# Mutations in a nanobody against a STAS domain-containing protein

The target is a STAS domain-containing protein from an unclassified Picosynechococcus, and the sequence used may be a single domain of it. The site comprises a strand near its N-terminus, nearby loops and a helix near its C-terminus.

Target sequence: MDINQQAVILRPNYTLVAPNLDGFWRSLHRAINDELSQEILVDLQQVEFIDSAAAVVLSQGTKLAEAHGKRLGCCGINSQVRMVLELTQMEQFVRIFENEAEFFTQTSQLFAA

Starting nanobody: QVQLQESGGGLVQAGGSLRLSCAASGSTEGINTMGWYRQAPGKQRELVAAITSGGSTNYANSVKGRFTISRDNAANTVYLQMNSLKPEDTAVYYCNVRKRLTPVIERAYWGQGTQVTVSS

Co-folded model of the target and the binder:
Amino acid sequence: MDINQQAVILRPNYTLVAPNLDGFWRSLHRAINDELSQEILVDLQQVEFIDSAAAVVLSQGTKLAEAHGKRLGCCGINSQVRMVLELTQMEQFVRIFENEAEFFTQTSQLFAA
Amino acid sequence: QVQLQESGGGLVQAGGSLRLSCAASGSTEGINTMGWYRQAPGKQRELVAAITSGGSTNYANSVKGRFTISRDNAANTVYLQMNSLKPEDTAVYYCNVRKRLTPVIERAYWGQGTQVTVSS
């Protein structure tokens, strides 16, 4: 296996809302452009709230990762975060996993037989 | 950059034992969690065991009581002692290491894998 199949994990420990989305987006964009990583995980277990702008940023990040041939997923979402993703219809564009282990368990490209 | 070197795999009879090792080298500052995943042909990769730098451990239910994870923090090396091996344990075992880059960003590094084959 190639070292280029590594992953970056973002674990924001703050509410994802419009005032702080520039910083989050820059971190996400940098992770997507990281030459060593083919997978990006946004672990939202410490995130109690998101707004609709954050849901759009997650969808945009997913699309950008796919354009770079990379897999991006989110995990650890609570019911509020899930509801915002559903109400904005972003759940169909954002890949959601229960937790980090599930995300890496389903990395079939990295470990395909 | 972190480089991982796995060793210790091989062919063993059911009921036997193997000890896997994974040494991390390069830019090892910030390494916290080290562990093992495994993948059998045609199956999804699964977590086997993990250990933090503080010594907290986590095991898959299928290996509890048979496998023991340990680490040498000074050597940045993680070990998996596998006892009472079963044919179902046959898989490629991958070392996984987590390095903290910032308070909120980690990088996960994967080894190349070492084959474990348990014959009946």

Numbering is sequential along each chain, with no antibody scheme. All structures are computed, and each effect comes from comparing predicted interfaces, not from measurement.

At the start, the binder's CDR3 loop runs along the target strand, with V104, E106 and A108 forming backbone hydrogen bonds to target R11, I9 and A7, respectively. Binder R98, E106 and R107 form salt bridges with target E100, R11 and D34, and framework residues lie against the helix around target F104. Mutations are all in the binder, and in CDR3 unless noted.

## Round 1: R107N + Y109H

The thing to know about R107N + Y109H is that it leaves the predicted interaction about the same. N107 gives up the salt bridge to target D34 and a hydrogen bond to target S37, resting instead on target Q6, which H109 touches as the tyrosine did. New contacts, including a backbone bond from binder W110 to target Q5, may compensate. The starting design stays.

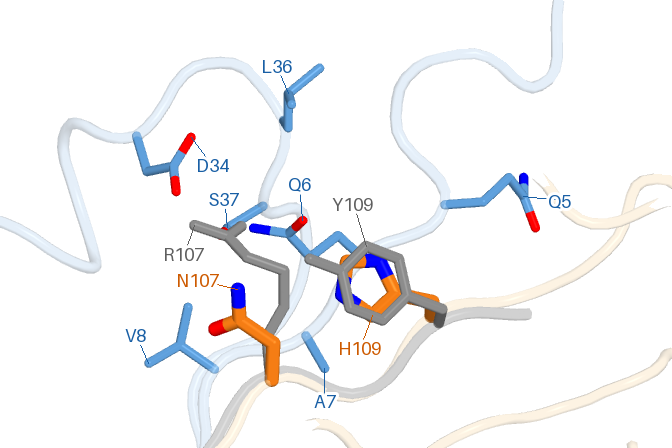
R107N + Y109H near target Q6, D34 and S37, with old side chains gray, new ones orange and target residues blue. The close-ups each come from a single predicted structure, whose polar contacts are dashed; the description keeps to bonds found in a majority of the models.

## Round 2: I105R + R107S

I105R + R107S is evaluated for its effect on predicted binding, and the call is strongly unfavorable. Arginine brings a charge where I105 grazed target V8, I9 and L10, and serine cannot form the salt bridge to target D34. The variant has no reliable placement, so the cause is uncertain.

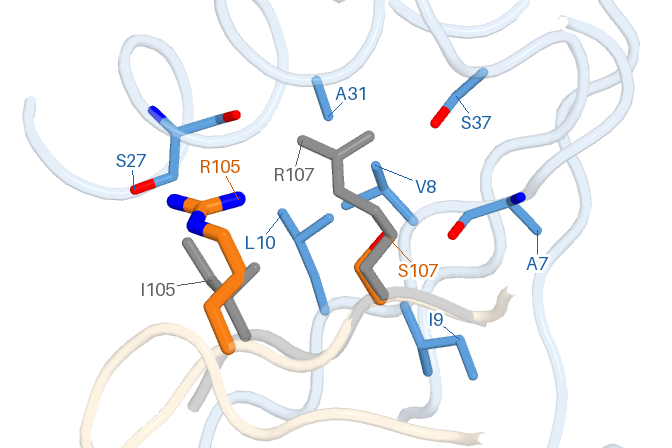
I105R + R107S laid onto the earlier pose, near target V8, L10 and S37.

## Round 3: I105L + A108H

The short version for I105L + A108H: worse predicted binding. Leucine is a conservative change at a position of marginal contact, while histidine adds bulk where A108 pairs with the backbone of target A7. Crowding is possible, but the modelled complex is too uncertain to show it.

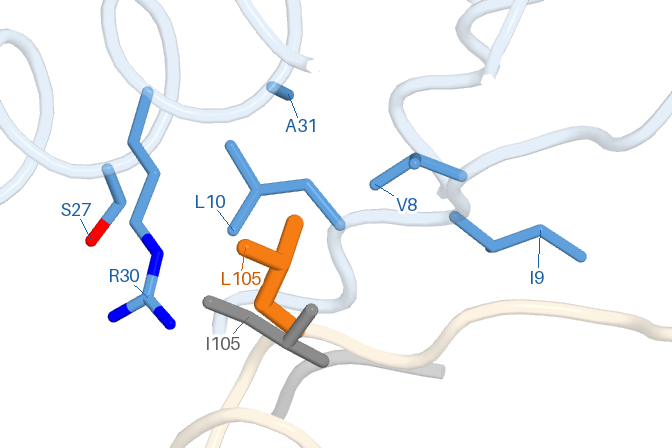
I105L beside target V8, I9 and L10.

## Round 4: V104W + I105H

Set against the best design so far, V104W + I105H is found inferior in predicted binding. V104 sat against target R11 and P12, and larger rings here and next door may hinder pairing with the strand. No dependable pose is available to check this.

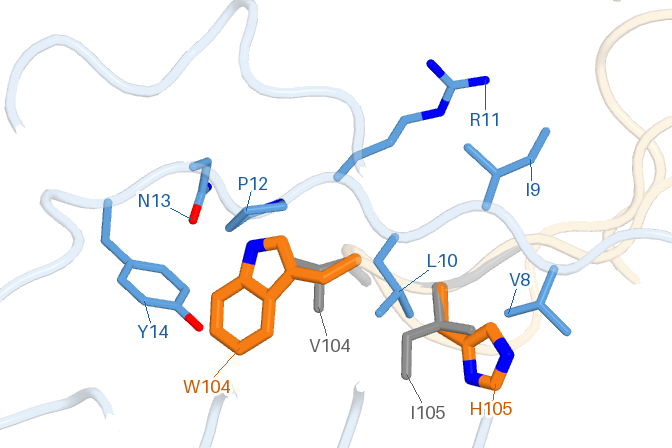
V104W + I105H near target L10, R11 and P12.

## Round 5: R107D + Y109H

R107D + Y109H greatly weakens the predicted interaction, and the binder cannot be placed with confidence. The variant differs from that of round 1 only in having aspartate for asparagine at 107. Repulsion from target D34, formerly the arginine's partner, is a plausible cause.

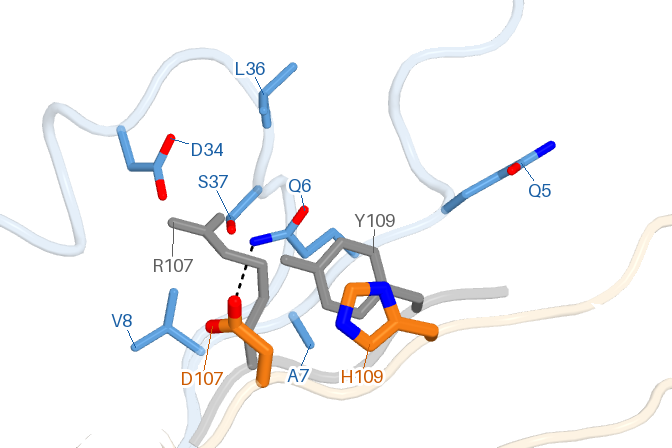
R107D + Y109H near target Q6, D34 and S37.

## Round 6: R107Q + Y109Q

For R107Q + Y109Q, the call on predicted binding is favorable. Position 107 loses its links to target D34 and S37, but both glutamines hydrogen-bond to target Q6, which Y109 only leaned on. Amides both donate and accept hydrogen bonds, which may suit this partner. Binder R45 also gains a salt bridge to target E39, though it nears the like-charged target R71. Both mutations are carried forward.

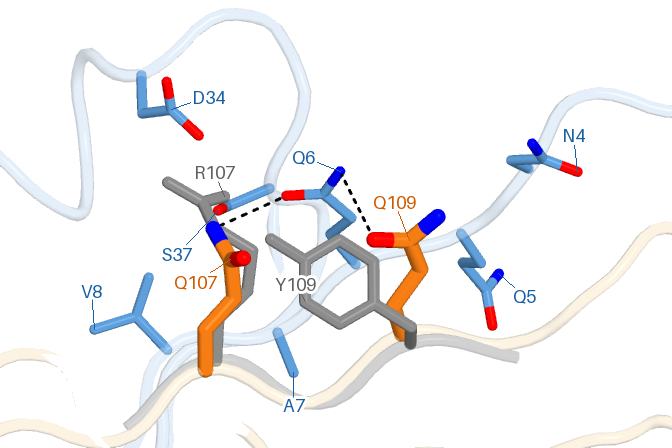
R107Q + Y109Q around target Q6, with D34 and S37.

## Round 7: I105L + E106H

In short, I105L + E106H is expected to bind far worse. Position 105 made little contact, whereas histidine at 106 removes the negative charge paired with target R11. That loss may matter, but no trustworthy pose emerges to confirm it.

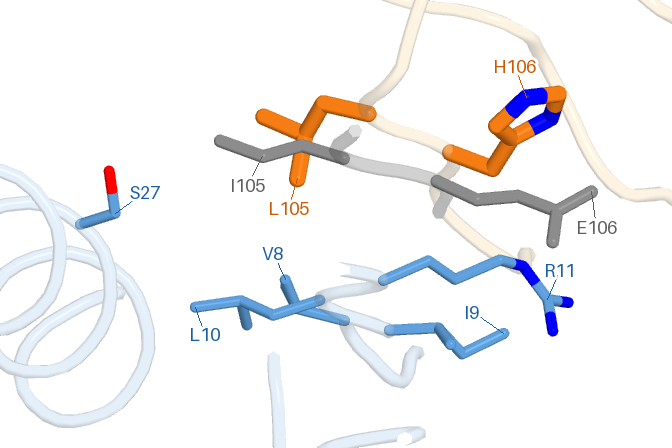
I105L + E106H laid onto the earlier pose, near target I9 and R11.

## Round 8: E106V + Q109N

E106V + Q109N is about indistinguishable from the best design so far in predicted binding. The binder sits differently: V106 lacks the salt bridge to target R11, pairs with target A7 instead of I9, and touches target F104. N109 leaves target Q6 and only brushes target N4. The new arrangement may offset the losses, but neither mutation is kept.

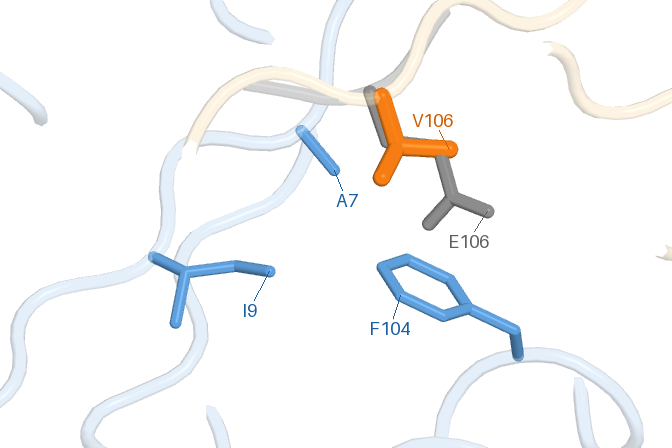
E106V near target A7, I9 and F104, with the old binder laid onto the new pose.

## Round 9: A108F + Q109F

The main point about A108F + Q109F is that it sharply weakens the modelled interaction. F108 keeps its backbone bond and adds packing against target A7, I9 and F104, while F109 loses the hydrogen bond to target Q6. The binder shifts, parting its Y37 from target F104 and its R45 from target E39. The ring at 108 may gain its contacts at the framework's expense.

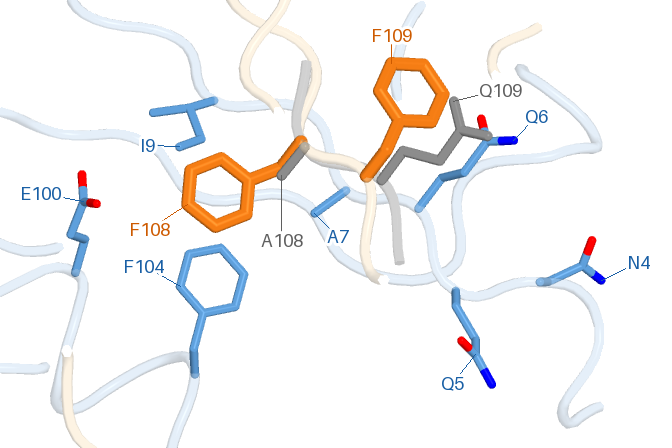
A108F + Q109F near target Q6, A7, I9 and F104.

## Round 10: V104T + Q107R

V104T + Q107R is assessed for predicted binding, and the call is favorable. Threonine, shaped much like valine, preserves the contacts with target R11 and P12. The restored arginine regains target D34 and S37 while hydrogen-bonding to target Q6, which may outweigh the loss of binder Q109's hydrogen bond to that residue. Both are kept, so the design now differs from the start by V104T + Y109Q.

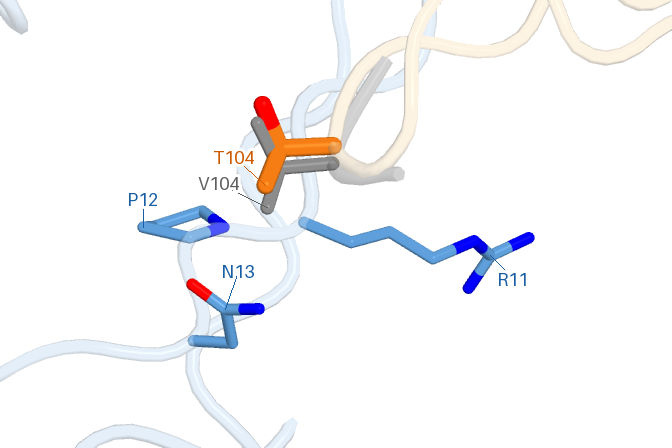
V104T beside target R11, P12 and N13.

## Round 11: R98W + T104A

The short version for R98W + T104A: binding is predicted to worsen. W98 still lies against target I9, E100 and F104 but forms no salt bridge. A104 holds its backbone bond yet no longer packs against target R11 and P12. Either loss could be responsible.

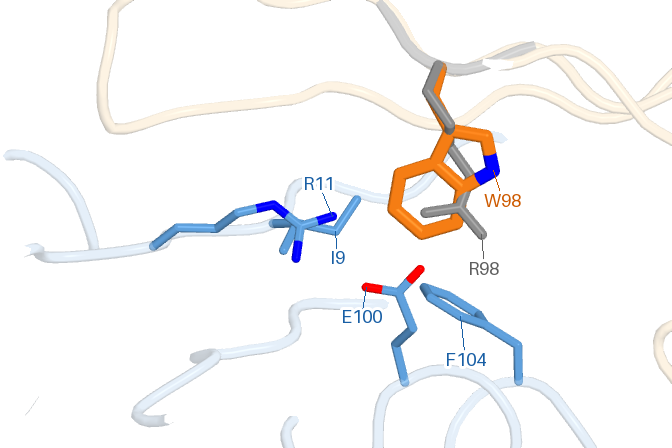
R98W among target I9, R11, E100 and F104.

## Round 12: R107N + A108S

Compared with the best design so far, R107N + A108S is far inferior in computed binding. N107 bonds to target Q6 but loses target D34 and S37, and binder R45 loses a hydrogen bond to target Q5. S108 remains paired with target A7 and now packs against it, though a hydroxyl may suit that nonpolar neighbor poorly.

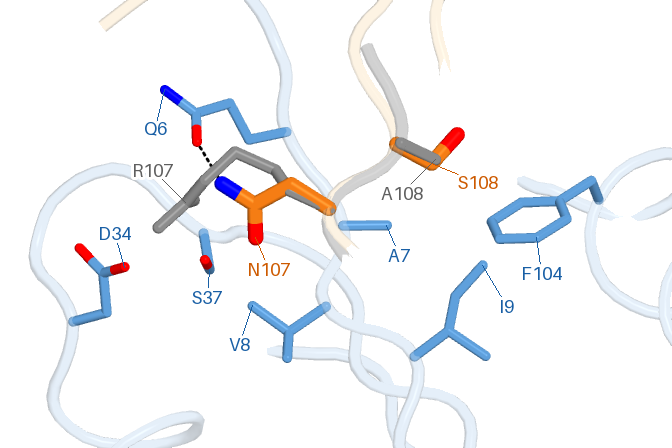
R107N + A108S near target Q6, A7, D34 and S37.

## Round 13: N58D + Q109Y

N58D + Q109Y weakens the predicted interaction. Position 58, in CDR2, has no stable target contact before or after, and Y109 rests on target Q6 as the glutamine did. Binder R45 loses its bond to target Q5, but otherwise the contacts leave the result unexplained.

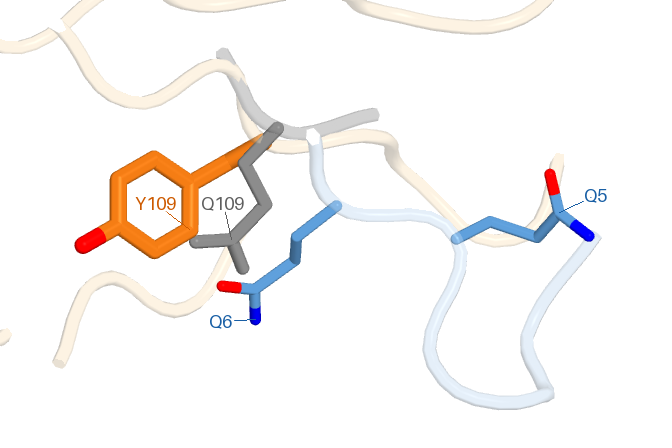
Q109Y beside target Q5 and Q6.

## Round 14: E106N + R107K

For E106N + R107K, the call on modelled binding is strongly unfavorable. N106 keeps the backbone bond to target I9 but loses the salt bridge to target R11. K107 retains target D34 and Q6 but not S37. The missing charge pair is a likely contributor, though the two effects cannot be separated.

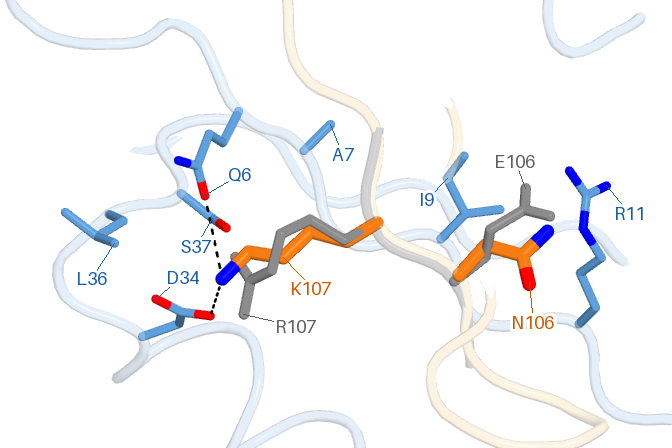
E106N + R107K near target I9, R11, D34 and S37.

## Round 15: R98E + I105V

In brief, R98E + I105V is predicted to bind far better. R98 paired with target E100 while lying near the positive target R11. E98 reverses this, joining binder E106 in bridging to R11, which may be worth the new proximity to target E100. V105, like isoleucine, only skims the strand, and binder L47 gains contact with target A101. Neither mutation is tested alone, and both are carried forward.

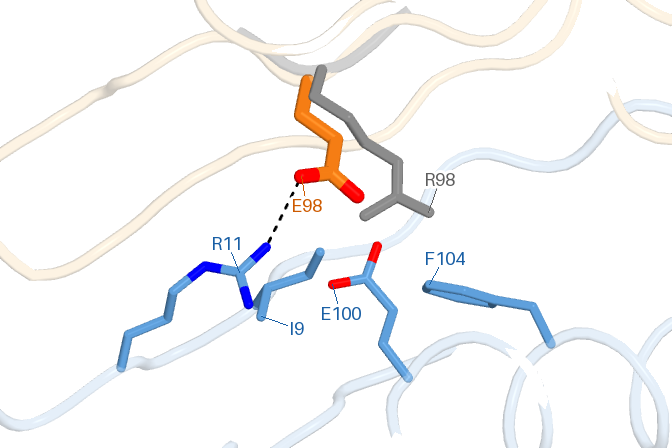
R98E among target I9, R11, E100 and F104.

## Round 16: V105P + R107I

V105P + R107I is set against the best design so far, and its predicted binding is far inferior. P105 packs against target V8 and L10, and I107 trades its polar bonds for contact with target Q6 and V8. The pose shifts, and binder T104 comes away from target R11 and P12. Nonpolar packing apparently does not replace these interactions.

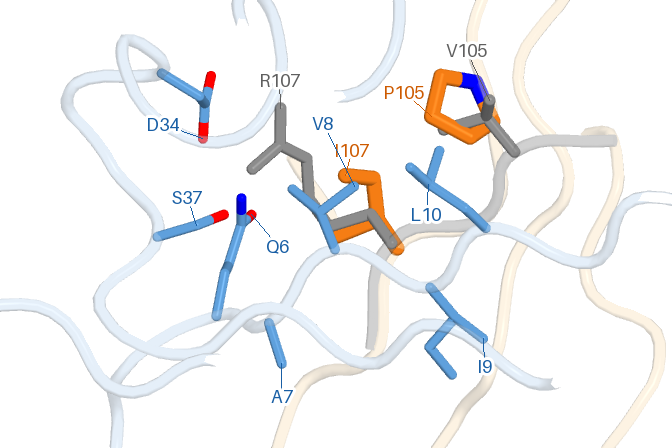
V105P + R107I near target Q6, V8, L10 and D34.

## Round 17: E98R + R107Y

The thing to know about E98R + R107Y is that it greatly weakens the computed interaction. R98 bridges to target E100 again but returns a positive charge to the vicinity of target R11. Y107 touches target V8 and holds target D34 by a hydrogen bond instead of a salt bridge. Both changes plausibly worsen the charge match.

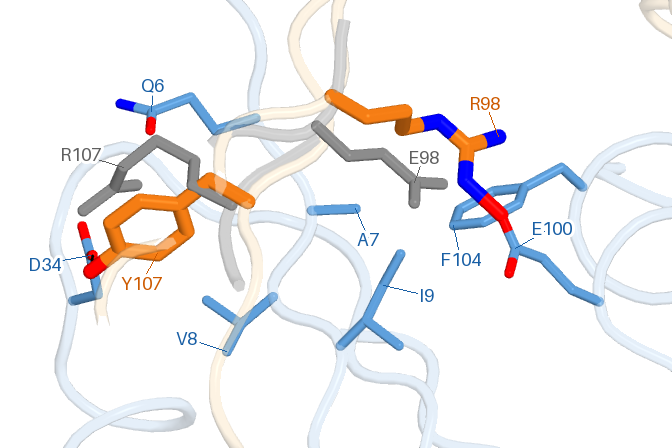
E98R + R107Y near target V8, D34, E100 and F104.

## Round 18: T104P + E106D

T104P + E106D is evaluated for predicted binding, and the call is strongly unfavorable. The backbone bonds and the salt bridge to target R11 survive, but P104 loses packing with target P12, D106 with target R11, and binder Q44 with target T105. Proline's rigidity or aspartate's shorter reach may strain the fit, though the contacts hardly explain so large a drop.

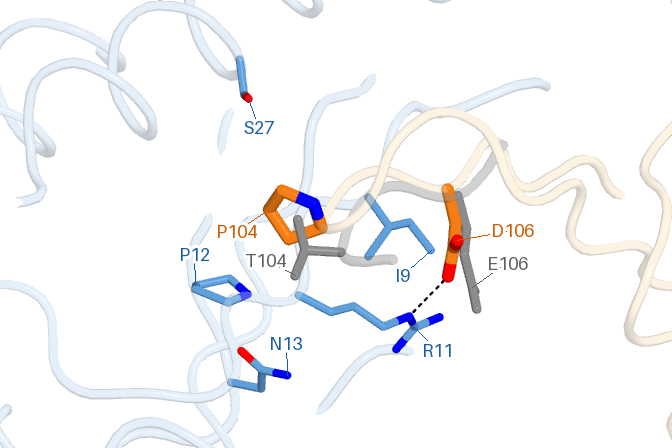
T104P + E106D near target I9, R11 and P12.

## Round 19: T104H + V105T

The short version for T104H + V105T: little predicted change in binding. H104 keeps the backbone bond to target R11 and moves its packing to target N13, while binder T105 stays as peripheral as valine. Binder E106 loses some packing with target R11. Neither mutation is kept.

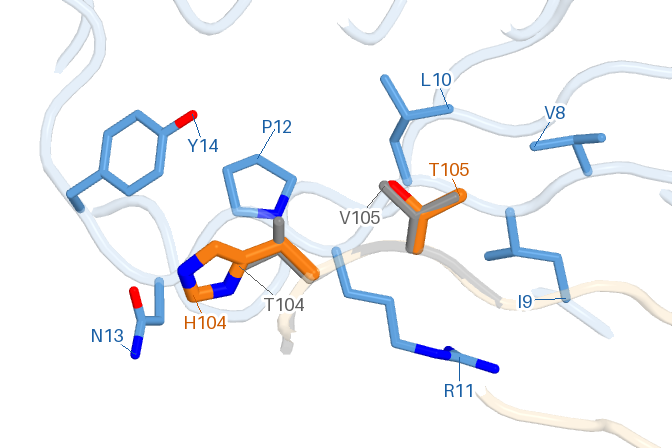
T104H + V105T near target L10, R11 and N13.

## The resulting design

The best design overall is that of round 15, which carries R98E + V104T + I105V + Y109Q. It is predicted to bind far better than the start, and its interface is modelled with confidence.

Final sequence: QVQLQESGGGLVQAGGSLRLSCAASGSTEGINTMGWYRQAPGKQRELVAAITSGGSTNYANSVKGRFTISRDNAANTVYLQMNSLKPEDTAVYYCNVEKRLTPTVERAQWGQGTQVTVSS

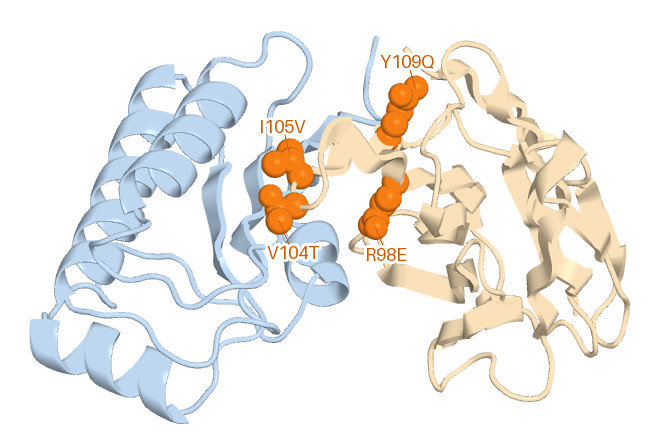
The final complex, with the target pale blue, the binder pale orange and side chains that differ from the start as orange spheres.

## What the target wants from a binder

Because mutations come in pairs, most single-position preferences are inferred. The predictions favor a CDR3 whose backbone at 104, 106 and 108 pairs with target R11, I9 and A7, while binder Y37, Q44, R45, L47 and W110 cover the helix around target F104.

They favor glutamates at binder 98 and 106, both facing target R11, and arginine at binder 107, reaching target D34, S37 and Q6. Amides can serve at 107 in some combinations. Threonine suits binder 104, where histidine also appears tolerated. Valine suffices at the peripheral 105, alanine suits 108, and glutamine at 109 fits beside target Q6.

The predictions disfavor aspartate at binder 107 most clearly. Variants that replace A108, put proline at 104 or 105, or change E106 also fare worse, apart from one E106 variant that holds level in a different pose. Added packing is a poor trade in these models when it comes with lost backbone pairing, charge pairs or framework contact.